Editing a minibinder against a GP-PDE domain-containing protein

The starting design was a helical minibinder of 93 residues, modelled against a GP-PDE domain-containing protein from the Terrabacteria group.

Starting design: GMSLEEKIEELKKLFREYKKYFLTDEKKSKELAKKMYEIYKTMSEEEKKEFKRLSPKAKKLAKLILIAAFIVKFPDKGFIVEQYAEEFLKLEL

Target: MGTVLLSMFVSLDGFVNDPQGKVGALYPDPAVLMETAFMQDSIRDTGAVVMGRRAFDMGKPDDYVGQYEYQVPIFVLTHHPPAVAPKQDEHLTFTFVTGGIEDAVARAQAAAGDREVLVIGGANTAQQALEAGVIDEVEIGVAPLLLGSGTPLFGPLRHPVRLERLRATDIGDATLLRYRVIR

Structure prediction before any mutation:
Amino acid sequence: MGTVLLSMFVSLDGFVNDPQGKVGALYPDPAVLMETAFMQDSIRDTGAVVMGRRAFDMGKPDDYVGQYEYQVPIFVLTHHPPAVAPKQDEHLTFTFVTGGIEDAVARAQAAAGDREVLVIGGANTAQQALEAGVIDEVEIGVAPLLLGSGTPLFGPLRHPVRLERLRATDIGDATLLRYRVIR
Amino acid sequence: GMSLEEKIEELKKLFREYKKYFLTDEKKSKELAKKMYEIYKTMSEEEKKEFKRLSPKAKKLAKLILIAAFIVKFPDKGFIVEQYAEEFLKLEL
């Protein structure tokens, strides 16, 4: 059974966007990202993607097939599926999940088989997944940036969540941290 | 297959074409970015080092090829185009 991995970039002070909702400053140089083992490993190991509606809407719906780095089933968490289905093929499919994060992850795990389920942004999706207890590992790229305000990656939790550090590495000027969630 | 010199000359040609279209023809620019990246990927680590060492322009070209590929491969990150538009326009080969 594949690992459920939350993967996101944040500022050093814990924000996933600035007060205007912009995220560009949080990402390492794209040229560096394209050549890292981190990206190559992620592409190889991912069997399904779970994303929030806002993340889905940032791309054009027909730009995923044949172009997105992850040519695998995609599960989009939303209350309101789009009226027009995006382009799909035999490898990259879209499932719009209205039953909540637990349902989205369970369906993604079934599709991924032994490969990982990659849970990506935004903060709301990440927070729901952590609260639901469906995340096995957390992978956080920490940008060398203090934003001072914005949308926090981690909202209030009912209980502390303990983590075991698996690794810490560099990606350009960013620090990539990977933790196992202890239940 | 192609020598390093032949790869570099093809990359320069493709980049000149990419510059013509990347703000005006999204489909054409994506096609060109994919072609440049495929050639770049055939380089060994030693070939990549030699390419980047040839000149400051060669180092910049290598960087911009990878950025163009990133934009294609991550459609949900399209905002990156705006950050690099001036760098693409300024590089003369």

The binder's fourth helix lay across target P30, A31, L33 and M34, a largely nonpolar patch. The following loop reached target Y27, M39, Y64 and Y68, and binder lysines formed salt bridges with target D29, E35, D63 and E69. All structures and binding effects here are computed estimates that would need confirming by experiment.

Round 1. K52R+F74L changed a lysine paired with target E35 and a loop phenylalanine resting on target M39 and E69. The pair tended to worsen predicted binding and was dropped. R52 kept the salt bridge, but L74 made no stable contact. Losing the ring's reach was the likelier cause, though neither edit was tried alone.

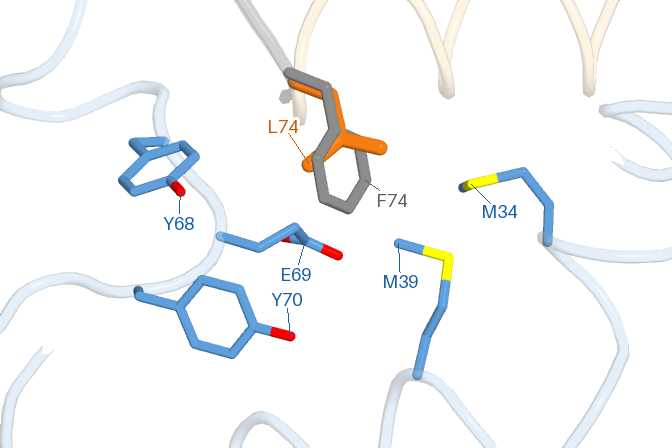
F74L near target M34, M39 and E69, with the old side chain gray, the new one orange and target residues blue. Each close-up shows one of several predicted models, with close polar atoms joined by dashes; the text counts only contacts that most of the models share.

Round 2. F70N+K73F replaced the ring covering target P30, L33 and M34, and a lysine that touched target M34 and paired with E69. When these entered the running best, predicted binding declined sharply, and they were discarded. The variant could not be placed reliably. Polar asparagine probably suited the nonpolar patch poorly, but K73F may have contributed.

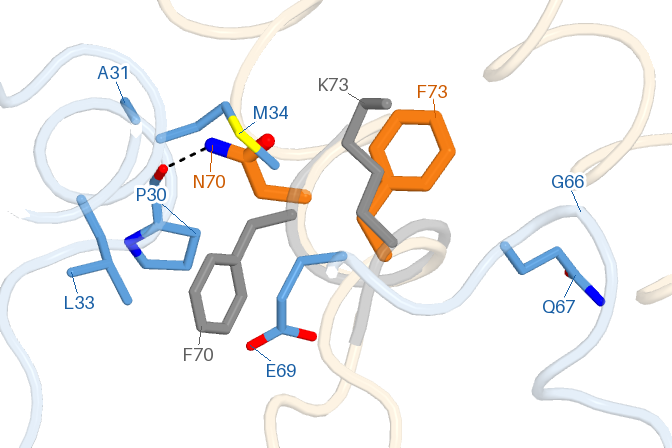
F70N+K73F beside target P30, L33, M34 and E69.

Round 3. D76F+K77Y+E86D altered an aspartate that grazed the target around Y64 and Y68, a lysine against target Y27, and a fifth-helix glutamate with no lasting contact. Annotation: predicted to be a much better binder, and the new running best. F76 packed against target D63, Y64, Q67 and Y68, while Y77 met Y27 and M39 and hydrogen-bonded to E69. Binder E26 and K30 lost their salt bridges. Added aromatic packing probably outweighed that loss, although this round did not separate the edits.

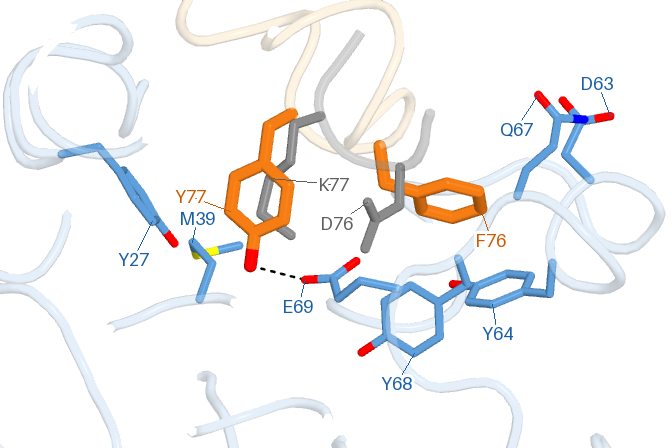
D76F+K77Y among target Y27, M39, Y64, Y68 and E69.

Round 4. I67N put an amide in place of a fourth-helix isoleucine touching target P30 and A31. The edit worsened predicted binding greatly and was not kept. No dependable binding arrangement emerged. Proline and alanine side chains offer an amide no hydrogen bonds, which suggested that this position needed nonpolar character.

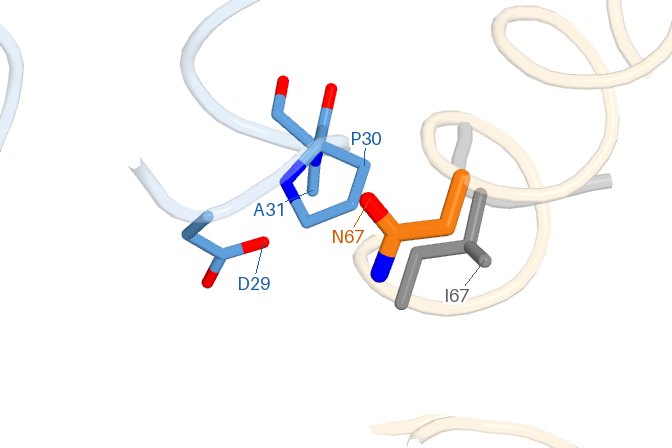
I67N next to target D29, P30 and A31.

Round 5. L66F+F79Y enlarged a helix leucine lying on target A31, M34 and E35, and added a hydroxyl to the loop ring against target V23, G24 and Y27. When both were introduced, computed binding fell steeply, so the running best stood. The binder's placement became uncertain. Crowding at 66 or a poorly accommodated hydroxyl at 79 could have been responsible.

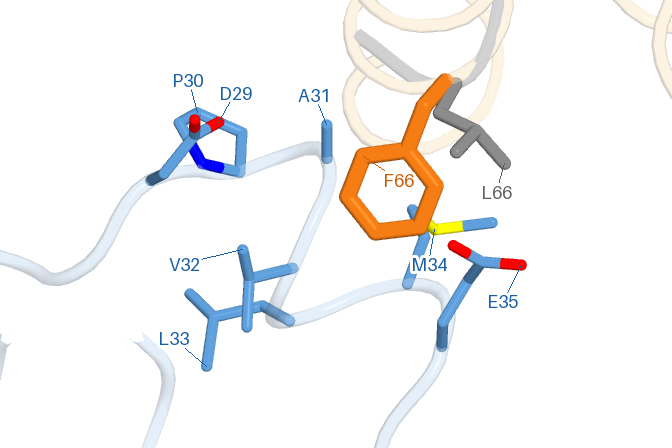
L66F beside target A31, M34 and E35.

Round 6. K63A+F70L shortened a lysine that by now only brushed target D29 and A31, and replaced the ring over target P30, L33 and M34. Annotation: expected to be a far worse binder, and set aside. There was no trustworthy complex to inspect. Since K63 had made so little contact, suspicion fell mainly on F70L.

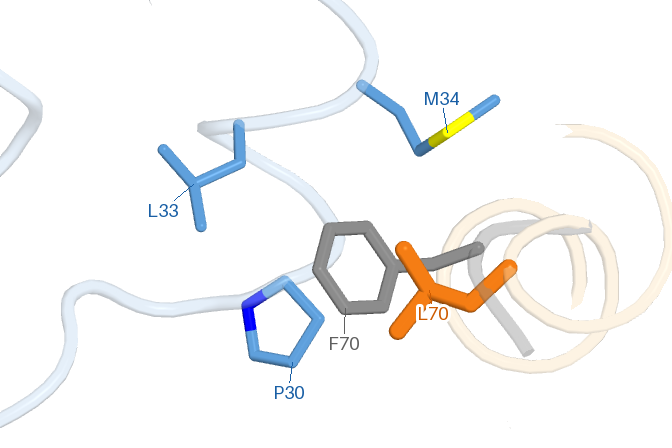
F70L facing target P30, L33 and M34.

Round 7. F70I changed only that same ring on target P30, L33 and M34. This single edit made predicted binding far worse and was rejected. Again the binder found no convincing position. Hydrophobicity alone seemed insufficient: the patch probably favored phenylalanine's broad, flat face over a shorter, branched side chain.

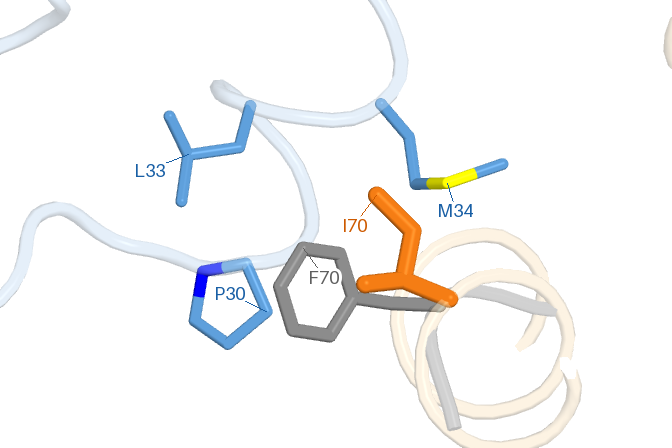
F70I facing target P30, L33 and M34.

Round 8. F76T put a small polar residue where the loop ring met target D63, Y64, Q67 and Y68. When it entered the running best, modelled binding declined, so F76 stayed. Threonine still touched Q67 and Y68 but no longer reached D63 or Y64, suggesting that the ring's span mattered.

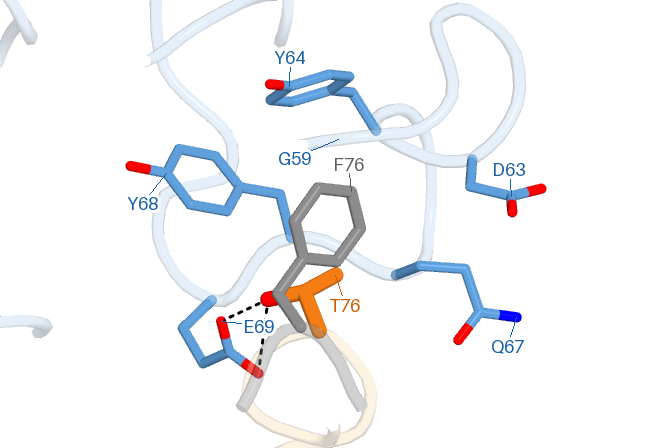
F76T among target D63, Y64, Q67 and Y68.

Round 9. K63H+K73E replaced two fourth-helix lysines, the first skimming target D29 and A31, the second by then resting only on target M34. Annotation: predicted to be a better binder, and both edits were carried forward. H63 packed against D29 and A31 and hydrogen-bonded to D29, while E73 kept the M34 contact. The histidine's closer fit was a plausible cause, but its share was not isolated.

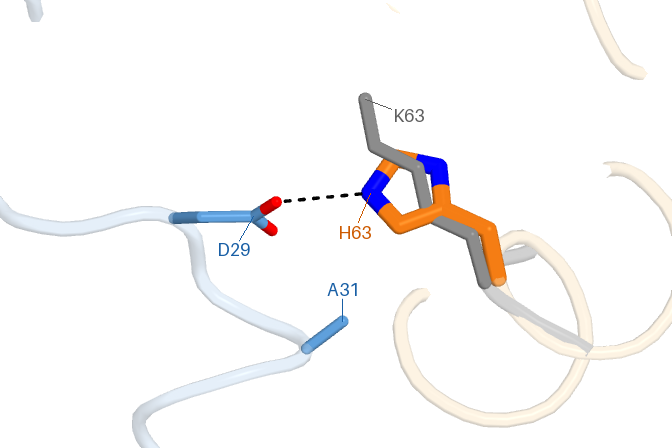
K63H beside target D29 and A31.

Round 10. F79M exchanged the loop ring on target V23, G24 and Y27 for a flexible chain. The edit tended to weaken computed binding and was dropped. M79 merely grazed target M58, and binder I80 lost contact with target P30. Methionine apparently could not replace the ring's packing, despite some new contacts elsewhere in the loop.

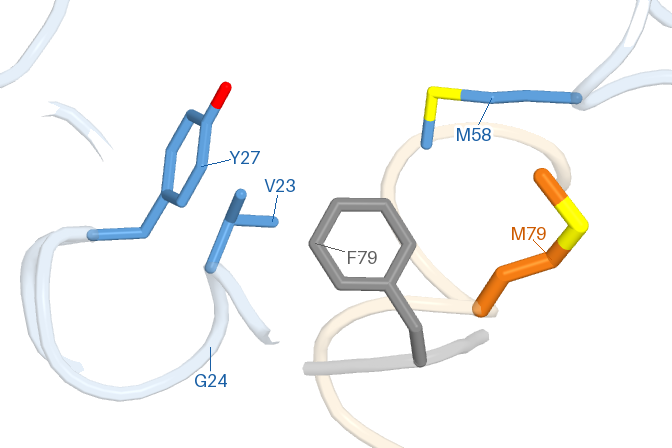
F79M near target V23, G24, Y27 and M58.

Round 11. A69I+F74W+F79W enlarged three binder residues. A69 had lightly touched target M34, F74 had met M34, M39 and E69, and F79 had met V23, G24 and Y27. When all three were introduced, predicted binding declined sharply, and none was kept. Yet I69 packed against M34, W74 added target I43, and W79 kept its partners. Binder K48 lost its salt bridge to target E35, but the contacts did not explain so large a drop.

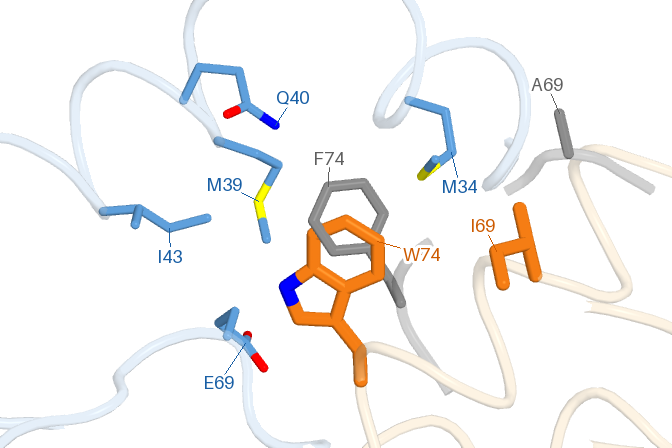
A69I+F74W near target M34, M39, I43 and E69.

Round 12. F70W+F79Q+Y84M changed three binder rings: F70 on target P30, L33 and M34, F79 on V23, G24 and Y27, and fifth-helix Y84 on P30. Annotation: computed to be a much worse binder, leaving the running best unchanged. No reliable pose was obtained. Tryptophan may have been too large at 70, or removing the other rings may have cost too much packing.

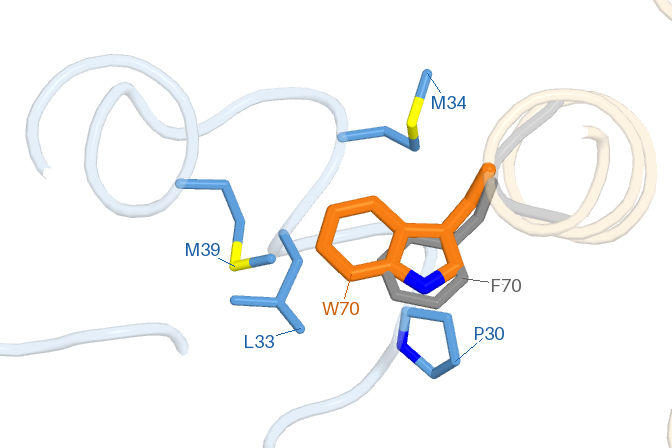
F70W beside target P30, L33, M34 and M39.

Round 13. F76D restored the original aspartate in place of the ring on target D63, Y64, Q67 and Y68. The reversion worsened predicted binding and was not retained. D76 packed only against Y68 and brought its negative charge near target E69. Lost packing, as with threonine, and added repulsion were the likely reasons. This supported a share for F76 in the round 3 gain.

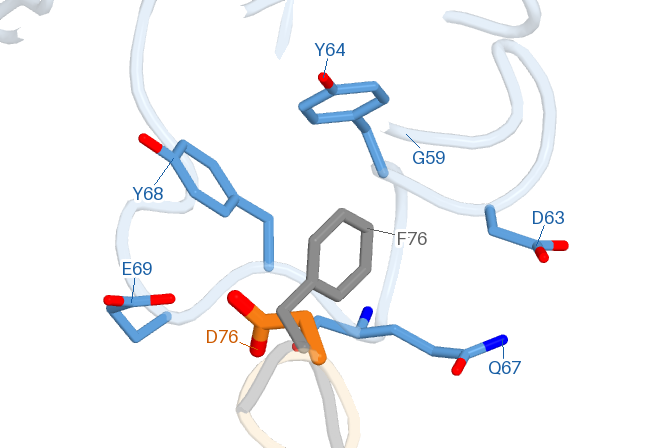
F76D among target D63, Y64, Y68 and E69.

Round 14. I67P+F76L replaced an isoleucine now in light contact with target P30 and A31, and the ring on target D63, Y64, Q67 and Y68. When the pair entered the running best, modelled binding fell greatly, and it was discarded. The binder's position was unresolved. Proline, lacking a backbone amide hydrogen, may have disrupted the fourth helix, while leucine may have covered less of the target.

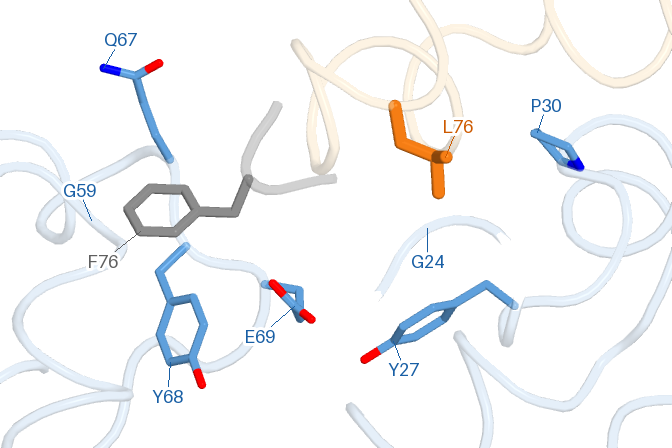
F76L with target Y27, Q67, Y68 and E69.

Round 15. I67V+E73G trimmed the isoleucine brushing target P30 and A31 and removed the side chain resting on target M34. Annotation: predicted to be a far worse binder, and rejected. V67 made only glancing contacts, and G73 formed a backbone hydrogen bond with target E69. The binder shifted, regaining salt bridges through E26 and K30, while F76 left target D63 and Y64. Glycine may have loosened the helix, though the smaller valine could also have mattered.

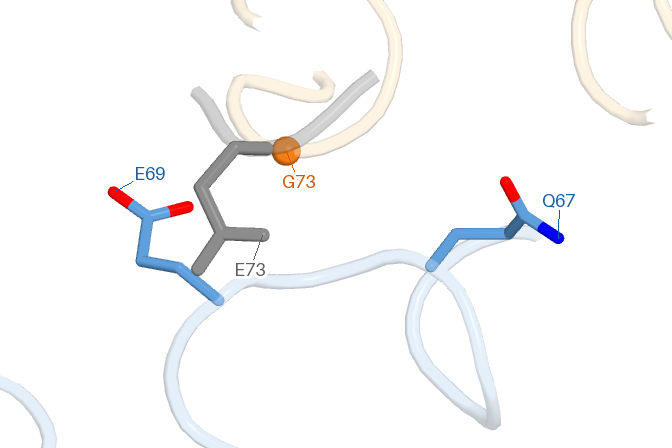
E73G near target Q67 and E69.

Round 16. E73H put histidine in place of the glutamate against target M34. The edit tended to reduce predicted binding, so E73 stayed. H73 still touched M34, and the loop gained contacts with target I43 and G59 while losing G24. These small changes gave no clear explanation.

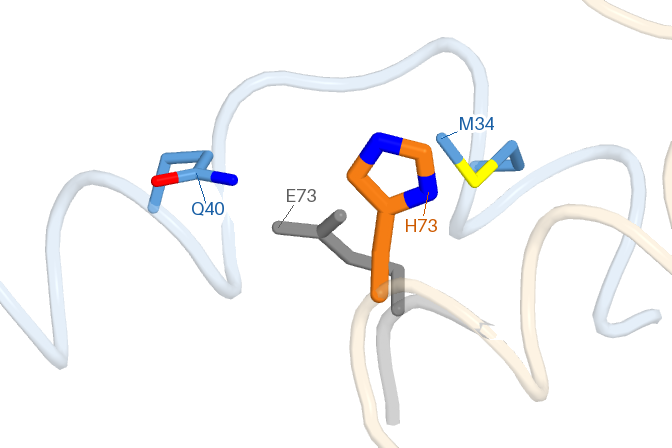
E73H near target M34 and Q40.

Round 17. I80T made a loop isoleucine on target Y27 and P30 smaller and more polar. When it was introduced, predicted binding improved, and the variant became the running best. T80 had no persistent target contact, but binder F79 gained target P30, F74 gained I43, and Y40 packed against E35. Meanwhile binder Y77 lost target E69, and K48 lost its salt bridge. The smaller residue may have let neighboring rings settle more favorably.

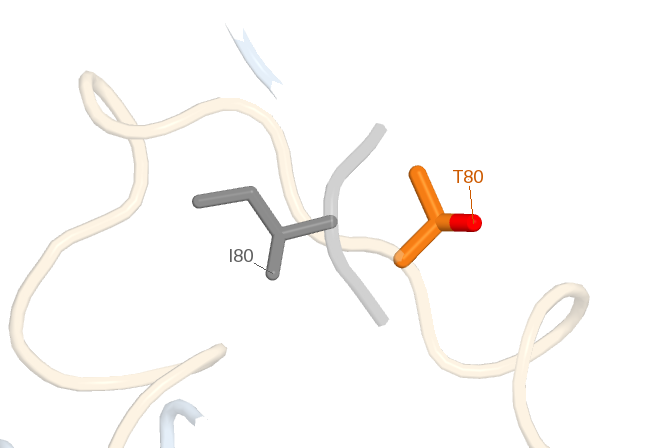
I80T in the binder loop, with no target residue close enough to be drawn.

The overall best design carried K63H+K73E+D76F+K77Y+I80T+E86D. It was predicted to bind far better than the start, with a confidently modelled interface.

Final design: GMSLEEKIEELKKLFREYKKYFLTDEKKSKELAKKMYEIYKTMSEEEKKEFKRLSPKAKKLAHLILIAAFIVEFPFYGFTVEQYADEFLKLEL

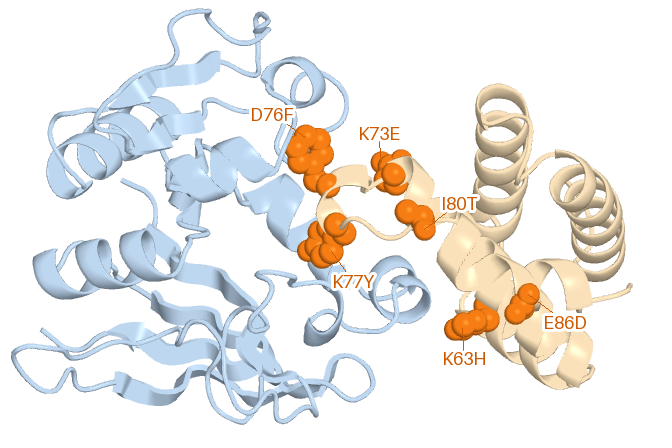
The whole final complex, with the target pale blue, the binder pale orange and side chains that differ from the start as orange spheres.

For this target, the predictions favored a nonpolar helix face over target P30, A31, L33 and M34, supplied by binder L66, I67 and F70. Single edits supported phenylalanine at 70 and a nonpolar residue at 67. Around that face, the best design placed polar partners against acidic target residues: H63 with D29, and Y40 and K52 with E35. Histidine at 63 and glutamate at 73 were favored as a pair, and glutamate outperformed histidine at 73.

In the binder loop, the predictions favored aromatic rings: F74 on target M34, M39 and I43, F76 across D63, Y64, Q67 and Y68, Y77 on Y27, L33 and M39, and F79 on Y27 and P30. The evidence was most direct for F76 and F79. Beside them, threonine was preferred to isoleucine at 80, even without a contact of its own.

The predictions argued against replacing the rings at 70, 76 or 79 with the nonaromatic residues tried, and against asparagine at 67. Proline or glycine in the fourth helix, and extra bulk at 66, 69, 70, 74 or 79, also accompanied large predicted losses, though only in combined edits. Added contacts alone did not reliably improve computed binding.